Mutating a minibinder against a Novosphingobium heme-binding protein

The target is a heme-binding protein from Novosphingobium sp. AAP83, possibly one domain of it.

Target sequence: MGSQTMGDAVIALAVARKQTVTVAIVDAGGNLLYFRRMDGTGTGTIPAAIGKAKSALALEAPTQTFSDMASRNLGLALGFLSSDFTILGGGQPIRINGMVVGGIAVSGGAGGEDDLYNNAGLAAIGATLAD

Starting minibinder: SDKPLKMPKKAIEREARRYLKKMRKHSARAKKNPPKTEEELLREWMKKKENMIEFYEFMAAYQPGEQRRIYKKAIKMLKKVLKRLKKRLKALQ

This is the structural model for those sequences.
Amino acid sequence: MGSQTMGDAVIALAVARKQTVTVAIVDAGGNLLYFRRMDGTGTGTIPAAIGKAKSALALEAPTQTFSDMASRNLGLALGFLSSDFTILGGGQPIRINGMVVGGIAVSGGAGGEDDLYNNAGLAAIGATLAD
Amino acid sequence: SDKPLKMPKKAIEREARRYLKKMRKHSARAKKNPPKTEEELLREWMKKKENMIEFYEFMAAYQPGEQRRIYKKAIKMLKKVLKRLKKRLKALQ
């Protein structure tokens, strides 16, 4: 799958932008393949990034989709959270040839930029952000 | 007809609490005995989505138009993933 290539591309972009992030990549079974927390990012980004990557894999959609639904109705938020799915944006499914083979997520970036970093990781293996 | 069903606010809250208790038990059991095979993993993932769909269908019946549409979107997303999980499970057999 190229998880090291993806993760390293995320970190390289963060360095180039003088930002610190946490990146997590999981396989099709939800097992962690790549994890890096840059010095200076808060420890809360550890479970956040892992949770976003697993959620995007499990629901086969960007976590921003759940975040948008949850923000509009508390009952929807309760359903996602009680099922151990995040309601935070910044997670993306990894698709290869139309198949979801994993999840990637970034946390700790400047507001709204987690998917910018995810795109750098996905692009490094020729994949794209999910719809 | 898209008129919502009526139910006292306390009855809706009671059903939501029952669902949350069920999901907490499911999550705790899975953490204590994590799935060891791909089949067990897929079955756990499918059960979670089936429970979410059941709850969201219940809640959707009591929502006014705009909110009901958001629930139906979530249900459709979950059903799409559930269908793919069923195909993955069948391919293992």

All structures and binding outcomes here are computational estimates, and none has been measured.

Q: How does the binder fare with glutamine in place of Met52 and valine in place of Ile70?

A: Computed binding goes down sharply, with no reliable pose. Met52, on the binder's second helix, packs against target Phe80, Ser83 and Phe85; Ile70, on the third, meets target Met69, Arg72 and Leu76. Polar glutamine and shorter valine probably cover these largely hydrophobic surfaces less well.

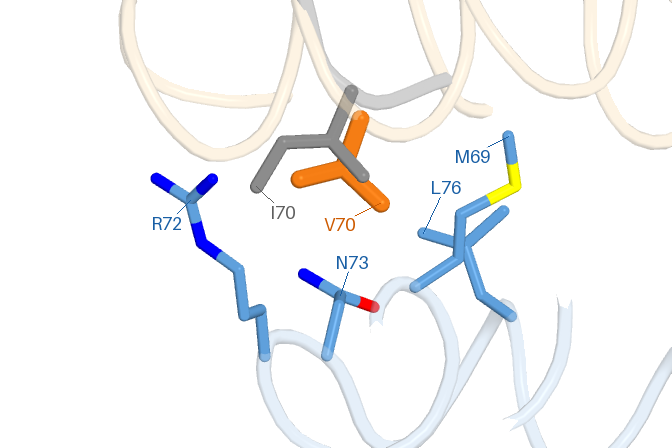
Valine (orange) in place of Ile70 (gray), overlaid on the earlier pose by target Met69, Arg72, Asn73 and Leu76 (blue). Each close-up shows one of several predicted models, with close polar atoms joined by dashes; the text goes by what most predictions agree on, which may be fewer bonds.

Q: What about alanine in place of Ser27 and phenylalanine in place of Trp45?

A: The pair is expected to hurt badly. First-helix Ser27 hydrogen-bonds to target Asp84, which alanine's side chain cannot do, and phenylalanine may cover target Gly29 less fully than second-helix Trp45. The new pose is too uncertain to check either idea.

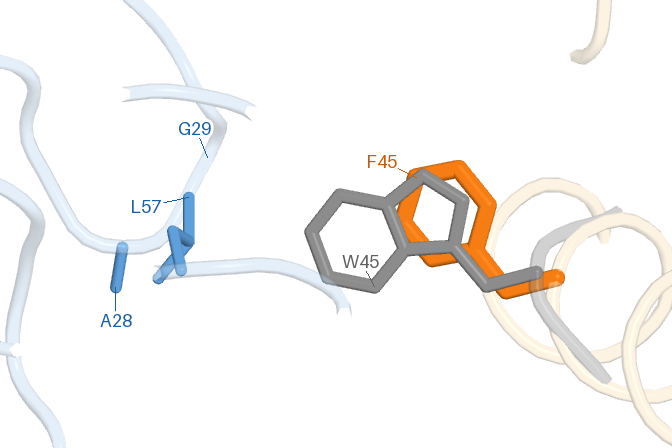
Phenylalanine in place of Trp45, near target Ala28, Gly29 and Leu57.

Q: Suppose the binder has tryptophan in place of Met23 and tyrosine in place of Met52?

A: It is predicted to bind much more weakly, without a dependable pose. Both methionines touch target Ser83, Met23 from the first helix. Tryptophan may crowd that spot, or tyrosine's hydroxyl may sit poorly among the target's phenylalanines.

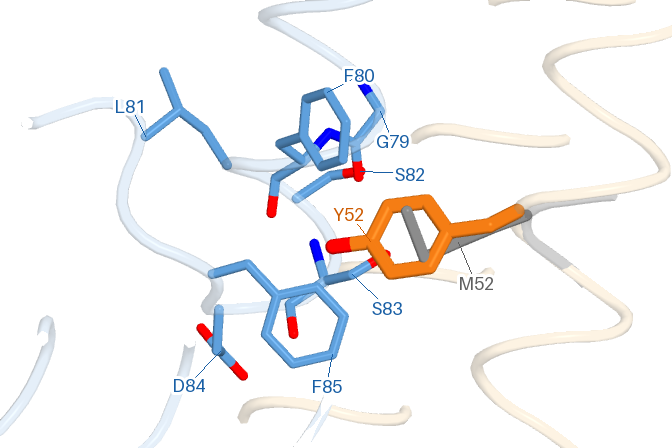
Tyrosine in place of Met52, overlaid on the earlier pose by target Phe80, Ser83 and Phe85.

Q: What happens with glutamine in place of Met23 and phenylalanine in place of Met52?

A: Computed binding goes up, and this becomes the working design. Gln23 hydrogen-bonds to target Ser83 and packs against Ser82. Phe52 keeps methionine's partners and adds target Gly79, whose lack of a side chain plausibly leaves room for a flat ring. Elsewhere, binder Arg24 reaches target Ser82, while binder Ile70 trades target Leu76 for Asn73. Neither mutation can take sole credit.

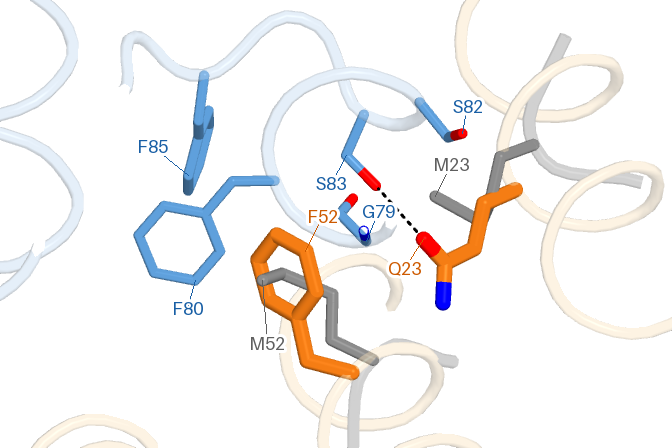
Glutamine in place of Met23 and phenylalanine in place of Met52, with target Gly79, Phe80, Ser82, Ser83 and Phe85.

Q: How does the working design respond to tryptophan in place of Tyr56 and arginine in place of Lys73?

A: The change is computed to be strongly unfavorable, and placement becomes uncertain. Second-helix Tyr56 packs against target Leu76, Gly79 and Phe80 and hydrogen-bonds to the Leu76 and Phe80 backbone. Tryptophan probably cannot match that geometry, though arginine could also disturb third-helix Lys73's contact with target Met69.

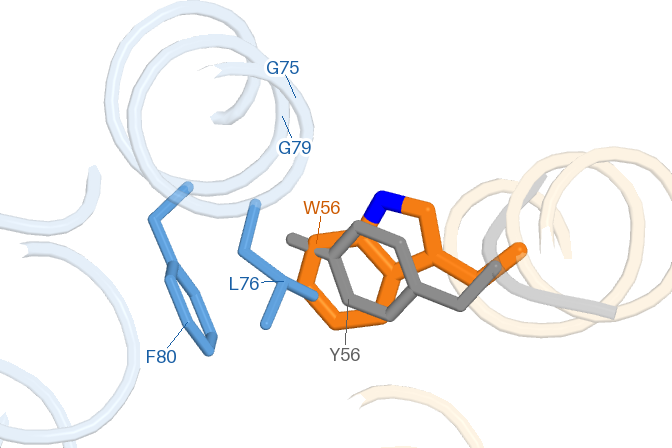
Tryptophan in place of Tyr56, near target Leu76, Gly79 and Phe80.

Q: What follows from valine in place of Phe52 and alanine in place of the binder's Leu78?

A: Predicted binding falls steeply, and no clear pose emerges. Valine is probably too short to span the patch from target Gly79 to Phe85. Third-helix Leu78 only grazes target Leu59, but shrinking it might loosen the binder's own fold.

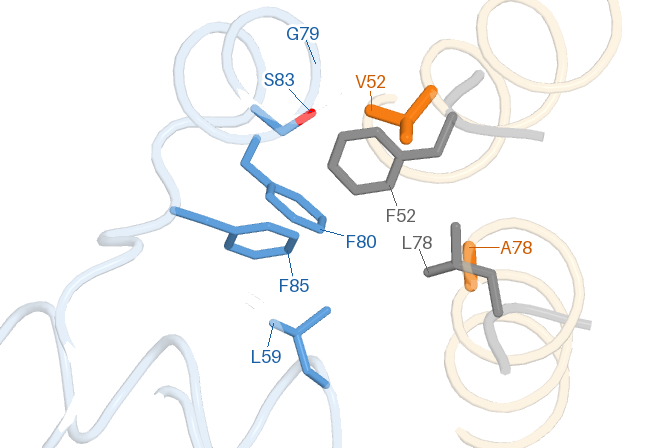
Valine in place of Phe52 and alanine in place of binder Leu78, with target Leu59, Phe80 and Phe85.

Q: And tryptophan in place of both Leu41 and Met77?

A: Computed binding is about the same, so neither is kept. Second-helix Trp41 retains leucine's contact with target Gly29, adding a backbone hydrogen bond there and contact with Gly30. On the third helix, Trp77 keeps target Phe66, leaves Thr65, meets Glu60 and Ala61, and hydrogen-bonds to the Leu59 backbone. Binder Gln23 loses its hydrogen bond to target Ser83. Extra contacts need not bring a net gain.

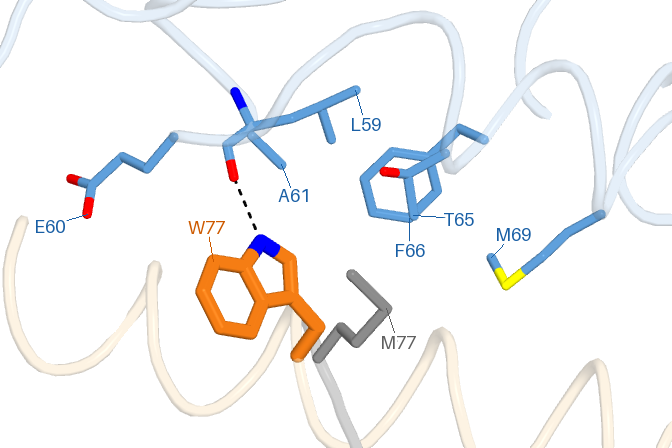
Tryptophan in place of Met77, near target Leu59, Glu60, Ala61 and Phe66.

Q: What is the effect of threonine in place of Leu20 and isoleucine in place of Val81?

A: This design is predicted to bind far more weakly, its position unresolved. First-helix Leu20 makes a hydrophobic contact with target Leu78 that small, polar threonine may lose. Third-helix Val81 rests against target Glu60, where isoleucine could be cramped.

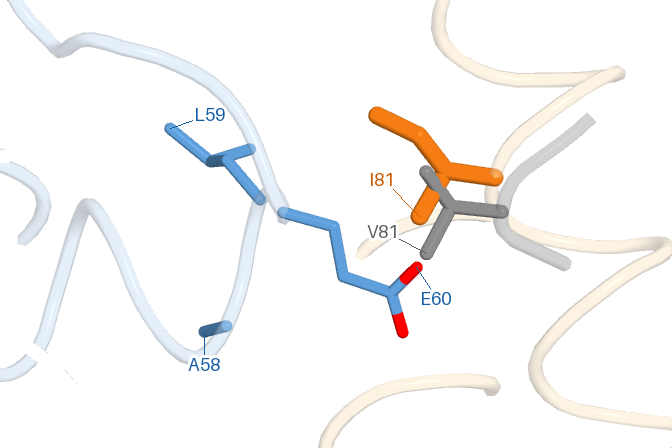
Isoleucine in place of Val81, near target Ala58, Leu59 and Glu60.

Q: How do arginine in place of Lys31 and asparagine in place of Tyr56 fare?

A: They are expected to hurt greatly, leaving no trustworthy pose. Arginine keeps the charge that first-helix Lys31 uses in a salt bridge with target Asp84. Asparagine seems the likelier problem, lacking tyrosine's ring and reach.

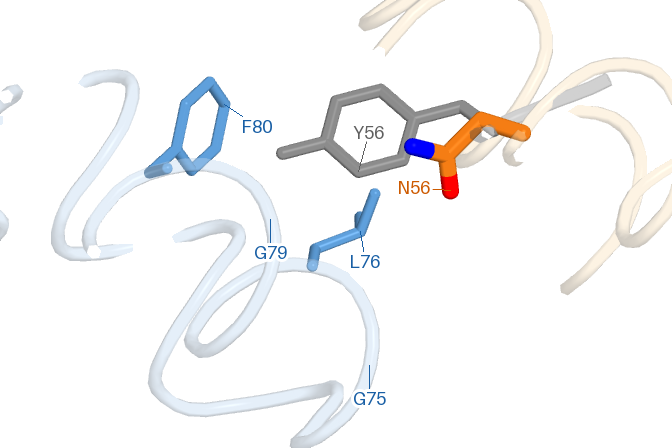
Asparagine in place of Tyr56, near target Leu76, Gly79 and Phe80.

Q: What if the binder carries glutamate in place of Lys49 and serine in place of Ala74?

A: Computed binding drops heavily, and the pose is doubtful. Second-helix Lys49 hydrogen-bonds to the backbone of target Ala58, and glutamate cannot act as that donor. Third-helix Ala74 lightly touches target Met69 and Leu76, nonpolar company that may not suit a hydroxyl.

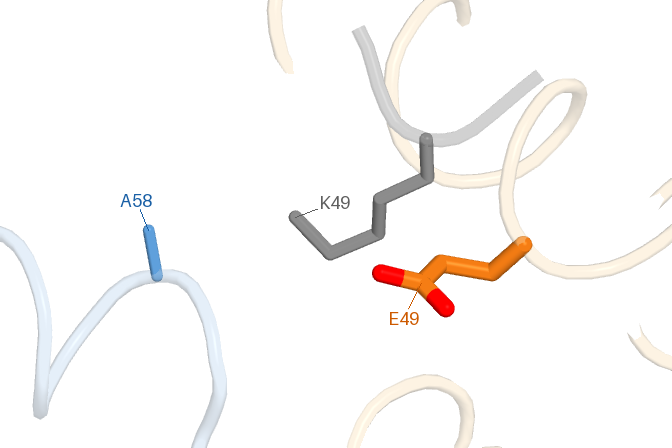
Glutamate in place of Lys49, overlaid on the earlier pose by target Ala58.

Q: What comes of histidine in place of Phe55 and arginine in place of Lys73?

A: Much weaker binding is predicted, with no settled pose. Second-helix Phe55 lies against target Gly79, which smaller, more polar histidine may cover poorly. Arg73, replacing the lysine beside target Met69, again comes with a partner, so its own effect is unknown.

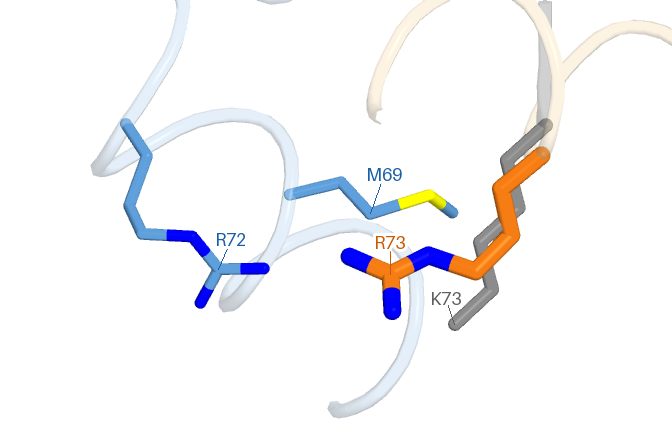
Arginine in place of Lys73, near target Met69 and Arg72.

Q: How about lysine in place of Glu66 and valine in place of Ala74?

A: The combination is computed to be very unfavorable and cannot be placed reliably. Third-helix Glu66 forms a salt bridge with target Arg72, so lysine would turn attraction into repulsion. Branched valine may also crowd target Met69 and Leu76.

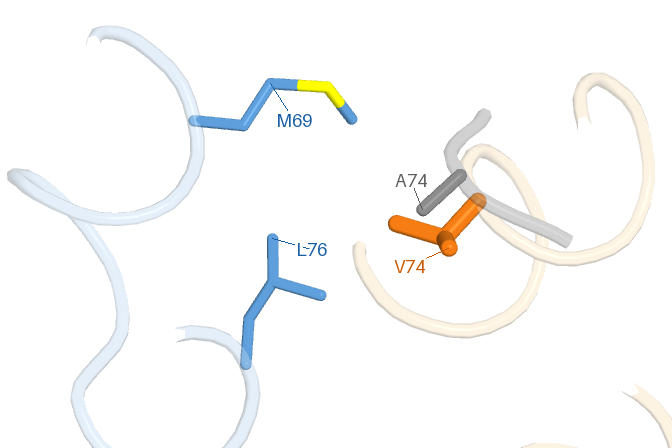
Valine in place of Ala74, near target Met69 and Leu76.

Q: What do glutamate in place of Gln67 and isoleucine in place of Ala74 do?

A: Computed binding goes far down, leaving the pose unclear. Third-helix Gln67 hydrogen-bonds to target Asn73 and the Arg72 backbone. Glutamate lacks its side-chain donor, and isoleucine may be too bulky for alanine's space.

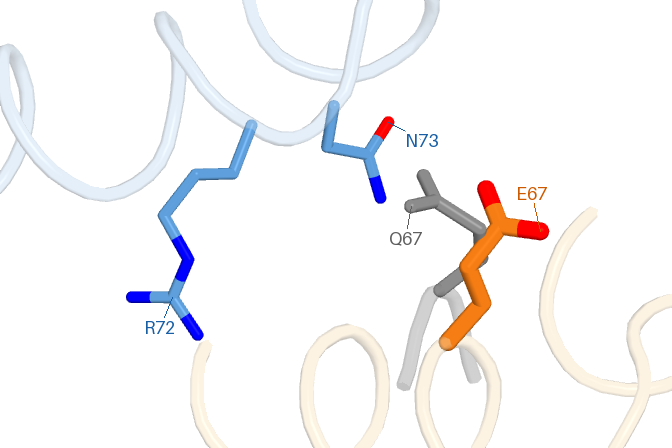
Glutamate in place of Gln67, overlaid on the earlier pose by target Arg72 and Asn73.

Q: What is predicted for glutamine in place of Tyr56 and tyrosine in place of Ala74?

A: A large loss of binding is expected, with no convincing pose. Glutamine can hydrogen-bond but offers no ring to target Leu76 and Phe80. A ring at binder position 74 apparently does not compensate, and may itself clash.

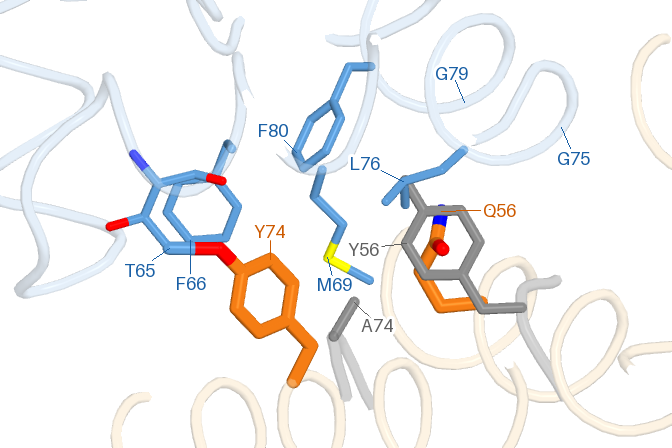
Glutamine in place of Tyr56 and tyrosine in place of Ala74, with target Met69, Leu76 and Phe80.

Q: Suppose there is alanine in place of Ser27 and methionine in place of Phe52?

A: This is expected to hurt considerably. In the working design Ser27 touches target Ser83 and hydrogen-bonds to the Ser82 backbone; alanine makes no lasting contact. Met52 keeps three target partners but loses Gly79. Binder Tyr19 gains hydrogen bonds to target Gly79 and Ser82, yet binder Gln23 and Arg24 leave Ser82 and the Lys31 salt bridge breaks, suggesting that the first helix shifts.

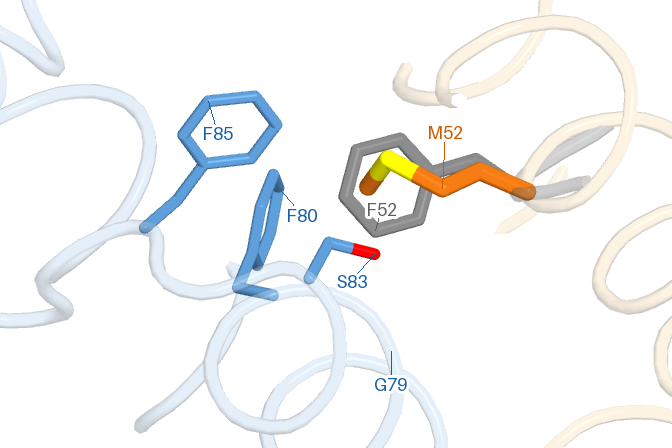
Methionine in place of Phe52, near target Gly79, Phe80, Ser83 and Phe85.

Q: What results from asparagine in place of Arg24 and arginine in place of Ile70?

A: Predicted binding weakens greatly, and the placement is unreliable. Asparagine may fall short of target Ser82, which first-helix Arg24 touches. Ile70 packs against target Met69, Arg72 and Asn73, so arginine there could bring like charges together.

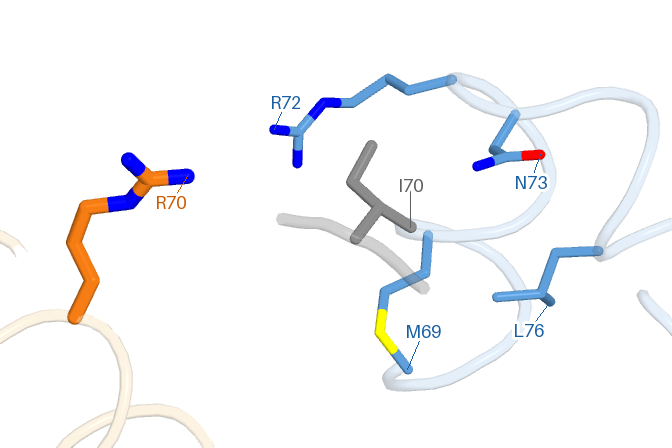
Arginine in place of Ile70, overlaid on the earlier pose by target Met69, Arg72 and Asn73.

Q: How does the binder do with arginine in place of Lys31 and phenylalanine in place of Lys49?

A: It is predicted to bind more tightly and becomes the working design. Arg31 preserves the salt bridge with target Asp84. Phe49 gives up lysine's hydrogen bond to target Ala58 and packs against Leu59 and Phe85, plausibly extending the hydrophobic patch beside binder Phe52. Binder Gln23 now packs against target Ser83 instead of hydrogen-bonding to it. The two mutations' shares cannot be separated.

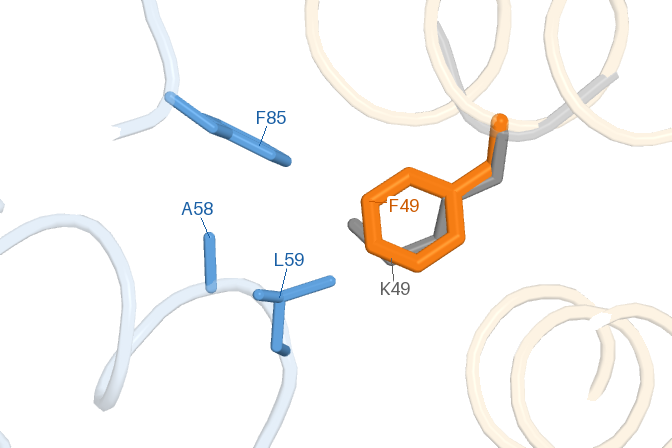
Phenylalanine in place of Lys49, near target Ala58, Leu59 and Phe85.

That design is the best overall. It carries Gln23, Arg31, Phe49 and Phe52, has a confidently modelled interface, and is predicted to bind far more tightly than the starting minibinder.

Final sequence: SDKPLKMPKKAIEREARRYLKKQRKHSARARKNPPKTEEELLREWMKKFENFIEFYEFMAAYQPGEQRRIYKKAIKMLKKVLKRLKKRLKALQ

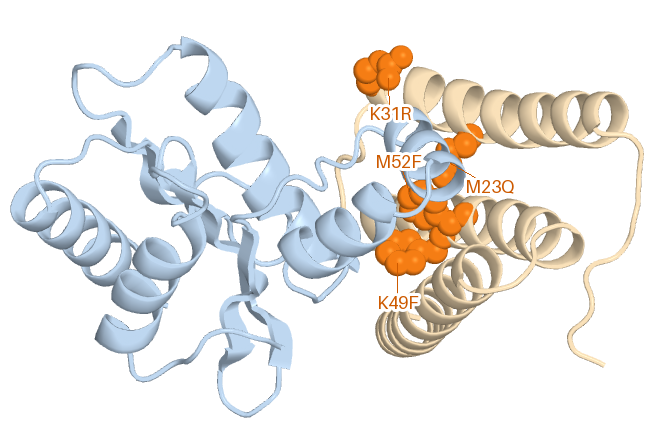
The final complex, with the target pale blue, the binder pale orange and the changed side chains as orange spheres.

The predictions favor an aromatic center on the binder's second helix: Phe49, Phe52, Phe55 and Tyr56 cover target Leu59, Leu76, Gly79, Phe80 and Phe85, with tyrosine also bonding to the backbone. On the first helix, they favor hydrophobic Leu20 against target Leu78, polar Gln23 and Ser27 by Ser82, and a positive charge at 31 facing Asp84. On the third, they favor Gln67 and Tyr71 hydrogen-bonding to target Asn73, with nonpolar Ile70 and small Ala74 against Met69.

Since mutations come in pairs, the cautions are inferences. The predictions argue against small or polar side chains at binder position 52, replacing Tyr56, enlarging Ala74, removing Ser27's hydroxyl, or putting positive charge at 66 or 70 beside target Arg72.